# A helical minibinder against an archease domain-containing protein

The target, an archease domain-containing protein from Chloroflexota: MNGYKEVEHTADIALQVWAEDFYTLLRKAAEGLYALMGVKLATASTLQRLFTLPQGSKETILVDFLTELLFLVEEDGLFLSGFCFDASQDAISVRSTGEKILTLSREIKAVTFHNLHVETTDQGFSTTITFDV

The starting design, a 93-residue minibinder: NYEERRIKFRLDKRFEHAQYMNEELQELLDEIMEKSSDEEIVEEVREKFEIIEEKVEEFVENKDSVTIEELYDYDKKAQDLKDFMKEELKKLQ

Here is the predicted structure of the unmutated complex.
């Protein structure tokens, strides 16, 4: 199964994410992040985005991925979806569809490494991601 | 330019994370010092944390030249120490 769920226990915000494979975990994490931010999209005008992530641990790839998404929200007002991941020797190439954001209901400053572990499960992967708000 | 801002944005978030990690490690160290009677373990943890803490100071002093790879190496070492501290605290329950 693939999914996400907001976890409420502190002043900070956390997101539980699970998926059958690592790239699907990244997609669900992105969906969960945008849901936490309360993204509403403008009238459709789509574009393509391409960026790269350095190779590393699953935790660092996840943080770099979500950090790039936060950057694009902040700098371009852009929501990404339809992710295609293409690994090479030193990097993961990410292609996606982008849409302009109309409004957000919550600002998120950062994704953090706090207690971040991407665990292997019977059904794939699971993690809990903490955000600084 | 745009790419410079992107790289700086990633580095700035990793700097913020490193400071958060130091605070968390300090809290765990304080708990170990309070609860543990094993002087060797306490000294080992303190020495390892001091190295981690000094690394963050080096990053701040050399912010313009720090690479993302250096921050990844820091993250790995800091996480390893955190896991070790948590295991030691579990033994003290």
């Amino acid at each position: 199964m693939n999914g996400y769920k907001e976890v409420e226990h502190t002043a900070d915000i956390a997101l539980q994410v699970w998926a059958e494979d690592f790239y699907t975990l990244l997609r669900k994490a992105a969906e969960g992040l945008y849901a936490l931010m309360g993204v509403k999209l403008a009238t459709a005008s789509t574009l393509q985005r391409l960026f790269t992530l350095p190779q590393g641990s699953k935790e660092t790839i996840l943080v770099d991925f979500l950090t790039e998404l936060l950057f694009l929200v902040e700098e371009d007002g852009l929501f990404l979806s339809g992710f295609c991941f293409d690994a090479s020797q030193d990097a993961i190439s990410v292609r996606s569809t982008g849409e302009k954001i109309l409004t957000l209901s919550r600002e998120i400053k950062a994704v953090t490494f706090h207690n971040l572990h991407v665990e292997t499960t019977d059904q794939g992967f699971s993690t809990t991601i903490t955000f600084d708000v | 330019n745009y790419e410079e801002r992107r790289i700086k944005f990633r580095l700035d978030k990793r700097f913020e994370h490193a400071q958060y990690m130091n605070e968390e490690l300090q809290e765990l160290l304080d708990e170990i010092m309070e609860k543990s009677s094993d002087e060797e373990i306490v000294e080992e943890v303190r020495e390892k944390f001091e190295i981690i803490e000094e690394k963050v100071e080096e990053f701040v002093e050399n912010k313009d030249s720090v690479t993302i790879e250096e921050l990844y190496d820091y993250d790995k070492k800091a996480q390893d120490l955190k896991d070790f501290m948590k295991e030691e605290l579990k033994k003290l329950q």

The site on the target combined a helical face, where Thr67, Leu70 and Phe71 lay among acidic residues, with a strand and loop running from Lys109 to His117. The binder's first helix made most of the starting contacts, and its third helix reached target Pro54. All structures and effects on binding described here came from computation, not experiment. Each design introduced mutations into the binder and was compared with the best design so far.

## Phenylalanine 9 to tyrosine, tyrosine 20 to leucine

These mutations in the first helix left predicted binding essentially unchanged. Tyr9 kept phenylalanine's packing against target Thr67, Leu70 and Phe71 and added a hydrogen bond to Glu74. Leu20, however, gave up the contact with target His114, and binder Arg5 slipped off Phe71. Gains and losses may have cancelled, and neither mutation was kept.

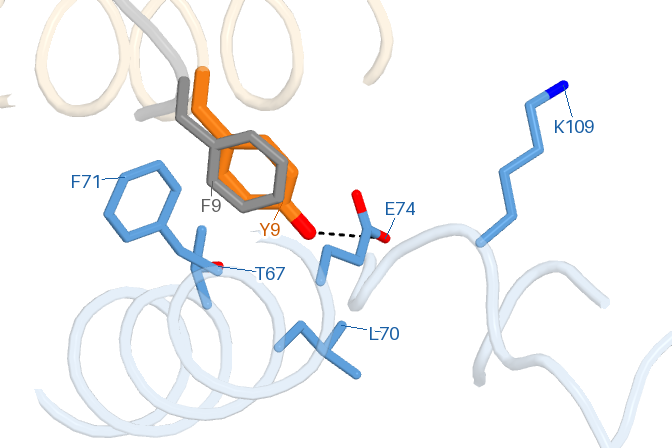
Phenylalanine 9 to tyrosine near target Thr67, Leu70, Phe71 and Glu74, with the old side chain gray, the new one orange and target residues blue. Only one of the repeated predictions is pictured each time, with dashes for its possible hydrogen bonds; the description keeps to bonds found in a majority of the models.

## Arginine 5 to leucine, tyrosine 20 to asparagine

With Leu5 and Asn20, predicted binding again stayed about level. Leucine still lay against target Phe71 but could not form arginine's salt bridge with Glu75. Asn20 lost target His114, and binder Arg10 lost its bridge to Glu68. These contacts seemed dispensable at this stage, though the starting design was retained.

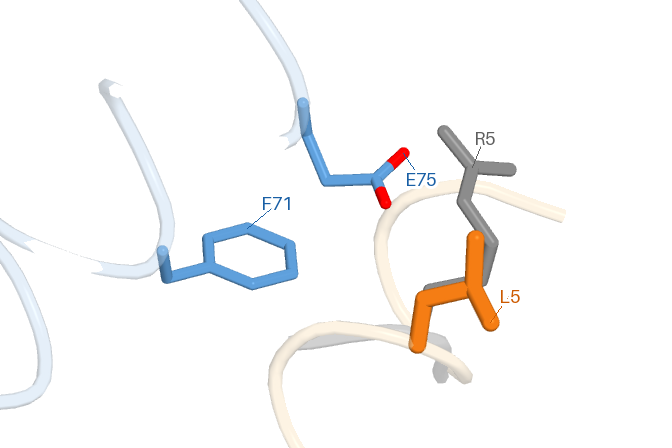
Arginine 5 to leucine beside target Phe71 and Glu75.

## Tyrosine 20 to glutamine, tyrosine 72 to arginine

Exchanging these tyrosines for glutamine and arginine was expected to make little difference. Gln20 only grazed target Thr112 and His114. In the third helix, Arg72 preserved the contact with target Pro54 and added a hydrogen bond to the Gln55 backbone. The pair was not adopted.

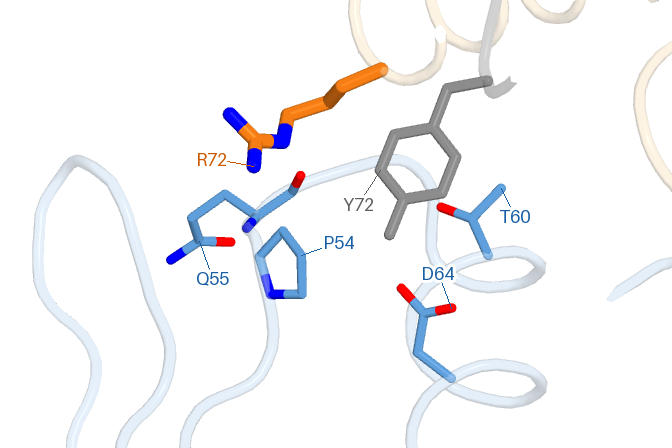
Tyrosine 72 to arginine near target Pro54 and Gln55.

## Glutamine 79 to methionine

Methionine at this third-helix position left predicted binding about the same and was set aside. Gln79 had made no lasting contact, and the variant could not be placed reliably on the target, so what methionine touched remained uncertain.

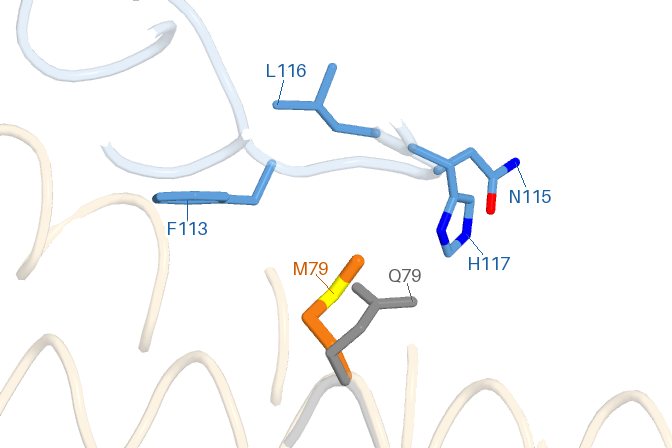
Glutamine 79 to methionine, overlaid on the earlier design's pose, near target Phe113, Leu116 and His117.

## Tyrosine 72 to tryptophan

Tryptophan at 72 was expected neither to help nor to hurt. Tyrosine had rested against target Pro54, but the modelled arrangement was too uncertain to show whether the larger ring did likewise. Tyrosine stayed.

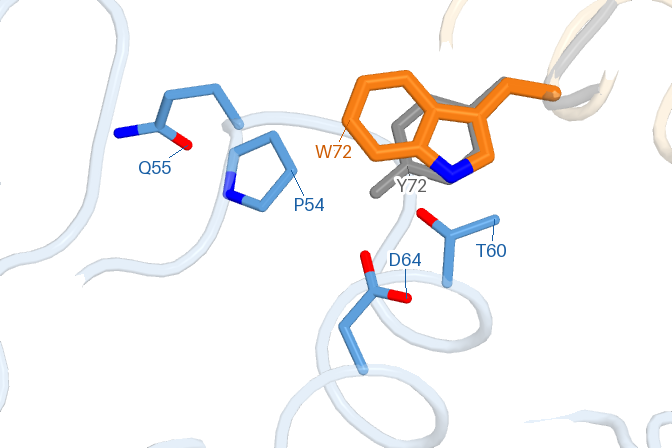
Tyrosine 72 to tryptophan, overlaid on the earlier design's pose, near target Pro54 and Gln55.

## Histidine 17 to asparagine, lysine 76 to aspartate, glutamine 79 to phenylalanine

Together, Asn17, Asp76 and Phe79 improved predicted binding, and this became the best design so far. In the first helix, His17 had simply leaned on target Phe113. Asn17 packed against Thr112 and Phe113 and hydrogen-bonded to the backbone of Val111 and Phe113. An amide suits exposed backbone because it can both donate and accept hydrogen bonds.

In the third helix, positions 76 and 79 had lacked stable contacts. Binder Asp76 now brushed target Ser57, while Phe79 settled against Glu59, Thr60 and Phe113. Binder Arg14 and Asp75 also gained contacts with target Thr60, and Lys82 bonded to the Leu116 backbone. No single mutation could be credited from this design alone.

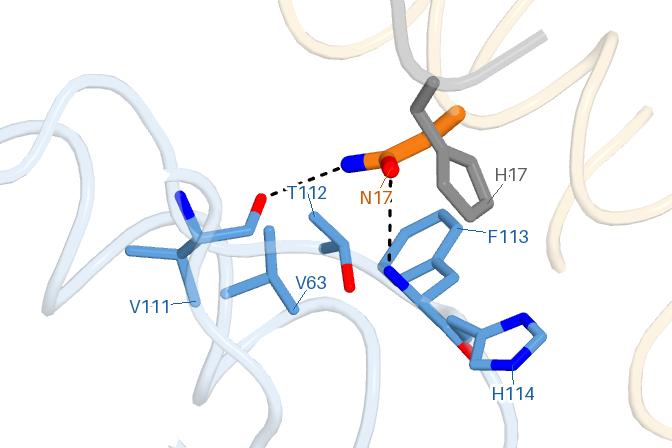
Histidine 17 to asparagine beside target Val111, Thr112 and Phe113.

## Tyrosine 2 to methionine, asparagine 17 to isoleucine

Introducing Met2 and Ile17 sharply reduced predicted binding, and both were discarded. Tyr2 had lain against target Phe71, Glu75 and Asp76, hydrogen-bonding to the last, while Asn17 had held the target backbone. The variant had no dependable modelled placement. Losing both polar groups was a plausible cause, but their shares could not be separated.

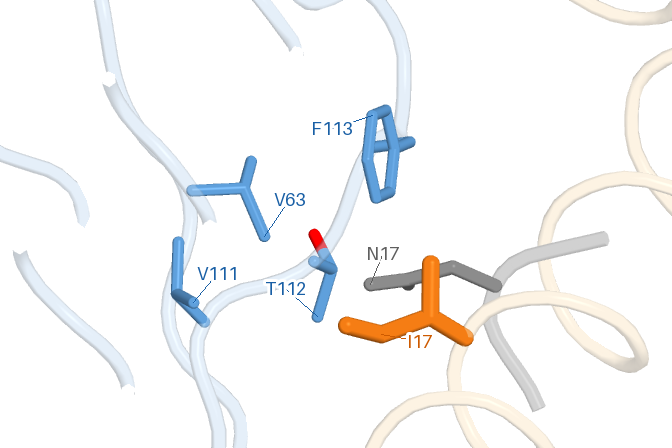
Asparagine 17 to isoleucine near target Val111, Thr112 and Phe113.

## Glutamate 16 to glycine, lysine 86 to arginine

The combination of Gly16 and Arg86 was expected to help and was carried forward. Position 16 had no stable contact before or after. In the third helix, Arg86 packed against target His117 and formed a salt bridge with Glu119, where lysine had held nothing steadily. Arginine's reach and flat charged group offered a possible explanation, although glycine may also have contributed.

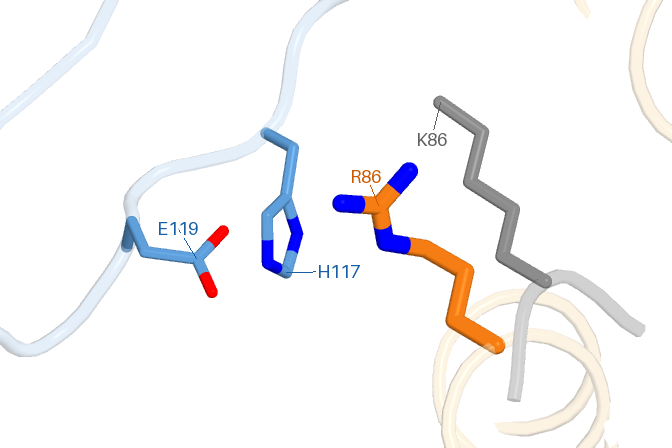
Lysine 86 to arginine beside target His117 and Glu119.

## Arginine 14 to alanine, lysine 90 to glutamate

Predicted binding improved with Ala14 and Glu90, and both were kept. Yet alanine surrendered Arg14's packing on target Thr60 and Phe113 and its salt bridge with Asp64. Binder positions 90 and 86 both lost bridges to target Glu119, and Lys13 left Thr67.

In exchange, binder Arg10 took up target Asp64 and packed against Thr67, and Tyr2 bonded to target Arg49. Removing one arginine may have let its neighbour sit better. Evidently, salt bridges could be given up in a design that fared better overall.

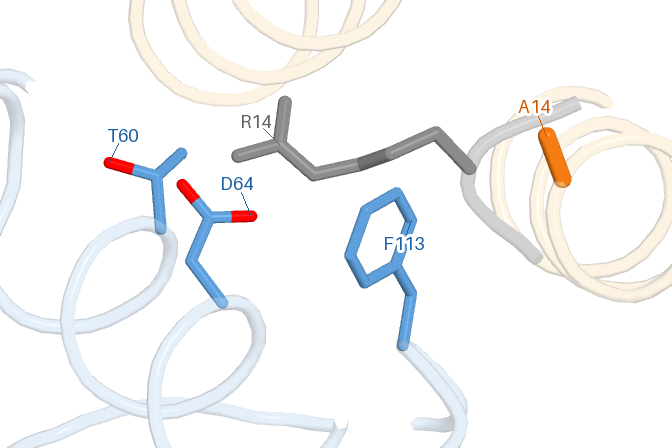
Arginine 14 to alanine near target Thr60, Asp64 and Phe113.

## Tyrosine 74 to phenylalanine

Removing this third-helix hydroxyl improved predicted binding, so Phe74 joined the best design so far. Tyrosine had only skimmed target Phe113, and phenylalanine made no lasting contact. Binder Lys13 and Tyr72 also lost their packing on target Ala110 and Asp64, respectively. The contacts did not explain the gain.

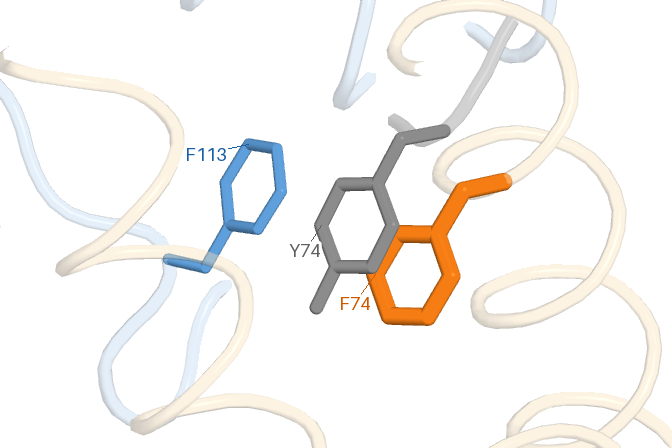
Tyrosine 74 to phenylalanine near target Phe113.

## Asparagine 17 to alanine

Alanine at 17 was expected to hurt severely and was rejected. The hydrogen bonds to the backbone of target Val111 and Phe113 vanished, along with the local packing, and the binder shifted. Binder Tyr20 lost target Thr112 and Asp132, and Arg10 lost its bridge to Glu68. This lone mutation suggested that the amide held the first helix in register, consistent with the earlier isoleucine design.

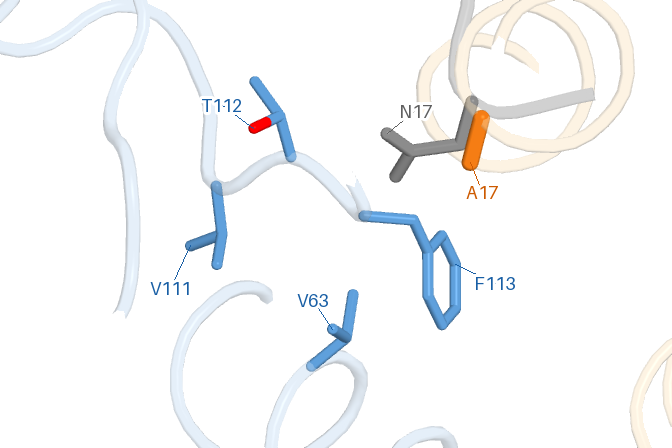
Asparagine 17 to alanine beside target Val111, Thr112 and Phe113.

## Valine 45 to leucine

Leucine at 45 left predicted binding much as it was and was not retained. Neither side chain contacted the target from this position in the second helix. Binder Asp75 lost its packing against target Thr60, at no evident cost.

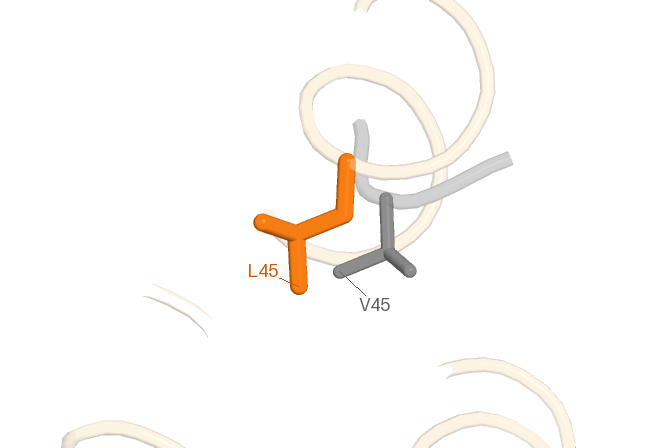
Valine 45 to leucine, with no target residue close enough to be drawn.

## Phenylalanine 79 to tyrosine

Adding a hydroxyl at 79 greatly reduced predicted binding, so phenylalanine remained. The ring left target Glu59, Thr60 and Phe113 and lay against His114 instead. Binder Arg10 lost its bonds to target Glu68 and the Asp64 backbone, and Asn17 lost its packing on Thr112. The original niche probably lacked either room or a partner for the hydroxyl.

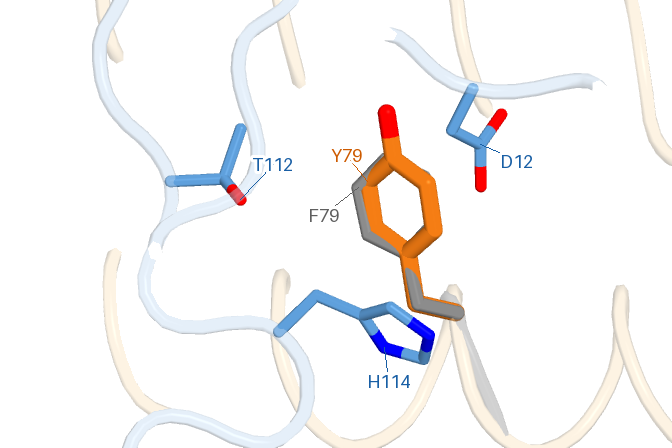
Phenylalanine 79 to tyrosine, with the old binder overlaid on the new pose, near target Asp12, Thr112 and His114.

## Isoleucine 52 to leucine, aspartate 83 to leucine

Leucines at 52 and 83 were expected to hurt badly and were dropped. Position 52, in the second helix, never engaged the target. In the third helix, Asp83 had sat near the like charge of target Glu59, whereas leucine merely grazed His117. Binder Lys13, Glu24 and Tyr72 gained contacts, but Tyr20 lost its hydrogen bond to target Asp132. Removing an apparent repulsion had not sufficed, and the contacts poorly explained so large a loss.

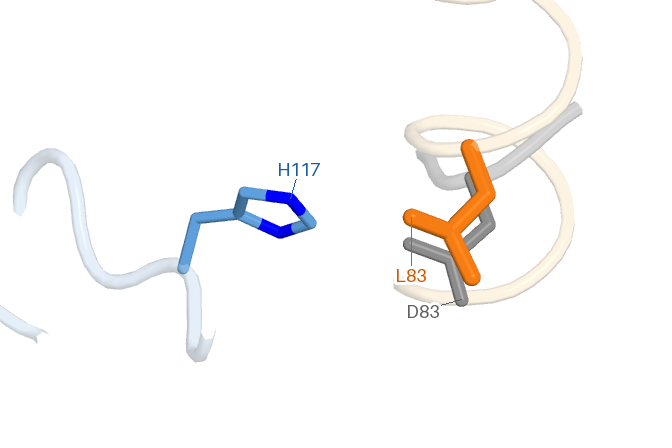
Aspartate 83 to leucine near target His117.

## Tyrosine 20 to tryptophan

Predicted binding was reduced with tryptophan at 20, and tyrosine was kept. Trp20 still touched target His114 but lost tyrosine's packing on Thr112 and hydrogen bond to Asp132. The earlier, tolerated replacements had come when Tyr20 packed only on His114, so the position seemed to have become more demanding as its contacts developed.

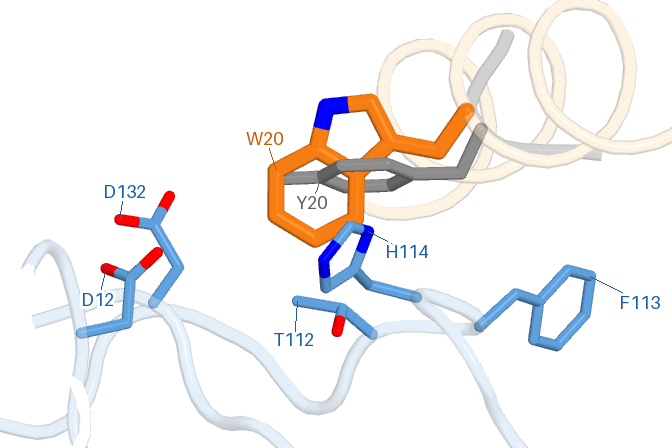
Tyrosine 20 to tryptophan near target Thr112, His114 and Asp132.

## Arginine 5 to lysine, aspartate 83 to leucine

Pairing Lys5 with Leu83 reduced predicted binding steeply, and neither was adopted. Lysine kept the salt bridge to target Glu75 and packed against Phe71, while Leu83 found no stable partner. Binder Tyr72 gained a hydrogen bond to target Asp64, but Arg10, Asn17 and Tyr20 lost theirs to Asp64, Phe113 and Asp132, respectively. Suspicion fell on Leu83, common to this design and the double-leucine one, although it was never tested alone.

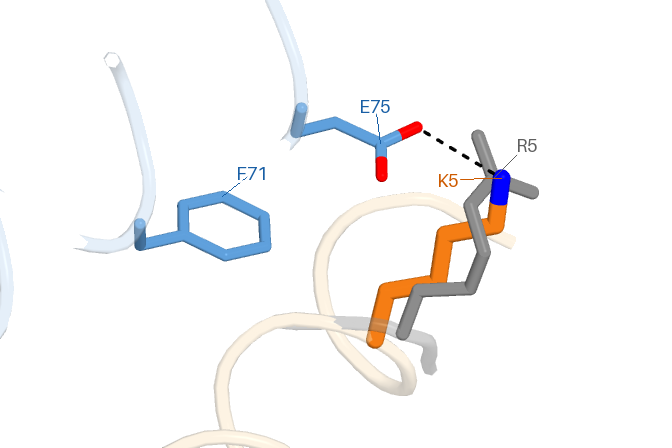
Arginine 5 to lysine beside target Phe71 and Glu75.

## Leucine 71 to valine

Valine at binder position 71 was expected to help and was carried forward. Neither residue made lasting contact with the target from this spot in the third helix, but binder Tyr20 gained packing against target Phe113. The smaller side chain may have acted indirectly, by adjusting how the helices sat together.

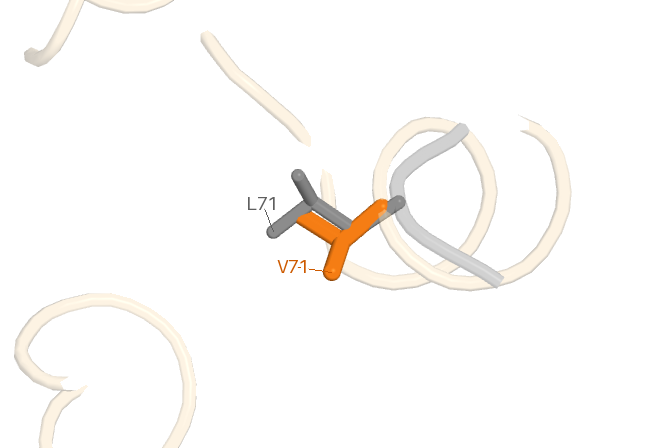
Leucine 71 to valine, with no target residue close enough to be drawn.

## Arginine 5 to lysine, arginine 10 to leucine

Replacing these arginines with lysine and leucine left predicted binding about unchanged, and the pair was not kept. Lys5 again bridged to target Glu75 and touched Phe71. Leu10 preserved the packing on target Thr67 but lost the salt bridges to Asp64 and Glu68 and the hydrogen bond to the Asp64 backbone. Binder Asp75 also came near the like charge of target Asp64. Arg10's polar contacts thus appeared replaceable, and the tolerance of Lys5 here strengthened the case against Leu83.

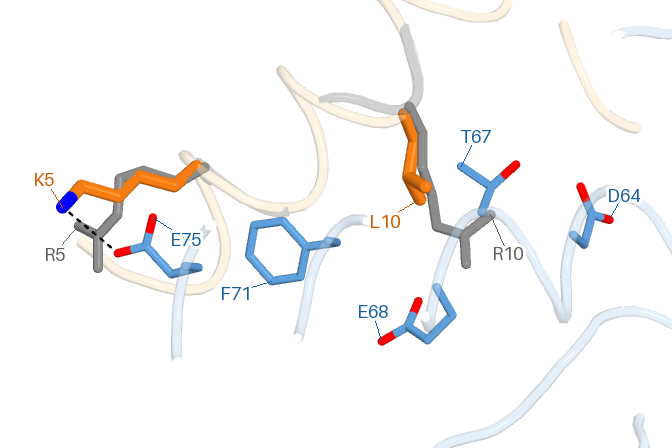
Arginine 10 to leucine and arginine 5 to lysine near target Asp64, Thr67, Glu68, Phe71 and Glu75.

## The resulting design

The best design overall was the one that introduced Val71: NYEERRIKFRLDKAFGNAQYMNEELQELLDEIMEKSSDEEIVEEVREKFEIIEEKVEEFVENKDSVTIEEVYDFDDKAFDLKDFMREELEKLQ

It also carried Ala14, Gly16, Asn17, Phe74, Asp76, Phe79, Arg86 and Glu90. Its predicted binding was greatly improved over the starting design, and its interface was modelled with confidence.

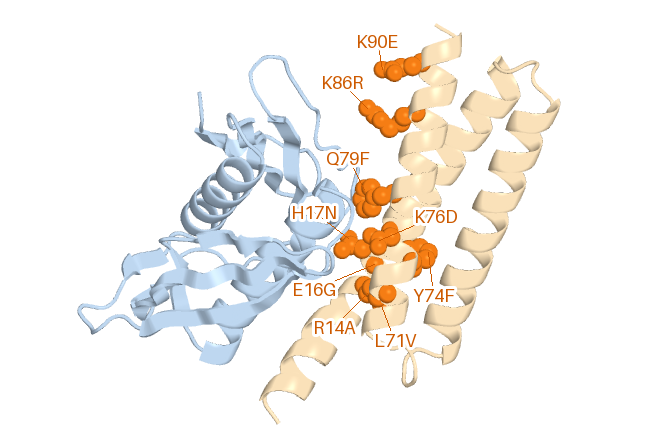
The whole final complex, with the target pale blue, the binder pale orange and side chains that differ from the start shown as orange spheres.

## What this target wants from a binder

The predictions favored a close fit around target Val111 to His114, carried by three binder positions. Position 17 called for asparagine's amide to bond with the target backbone. Position 79 suited a plain phenyl ring against Glu59, Thr60 and Phe113. In the developed interface, position 20 favored tyrosine, which lay along Thr112 to His114 and reached Asp132.

On the target's helical face, the favored designs kept binder Tyr2 and Phe9 against Phe71, with Arg5, Arg6 and Arg10 facing the acidic residues. The charges at 5 and 10 appeared negotiable, and position 6 went untested. Binder Tyr72, Lys82 and Arg86 extended the interface to target Pro54, Leu116 and His117. Phe74 and Val71 were also favored, despite making no stable target contact.

The predictions argued against alanine at 17, tyrosine at 79 and tryptophan at 20. They also disfavored isoleucine at 17 and leucine at 83, though these appeared only alongside other mutations. Overall, they favored preserving the backbone hydrogen bonds and aromatic fit around target Phe113 over accumulating salt bridges.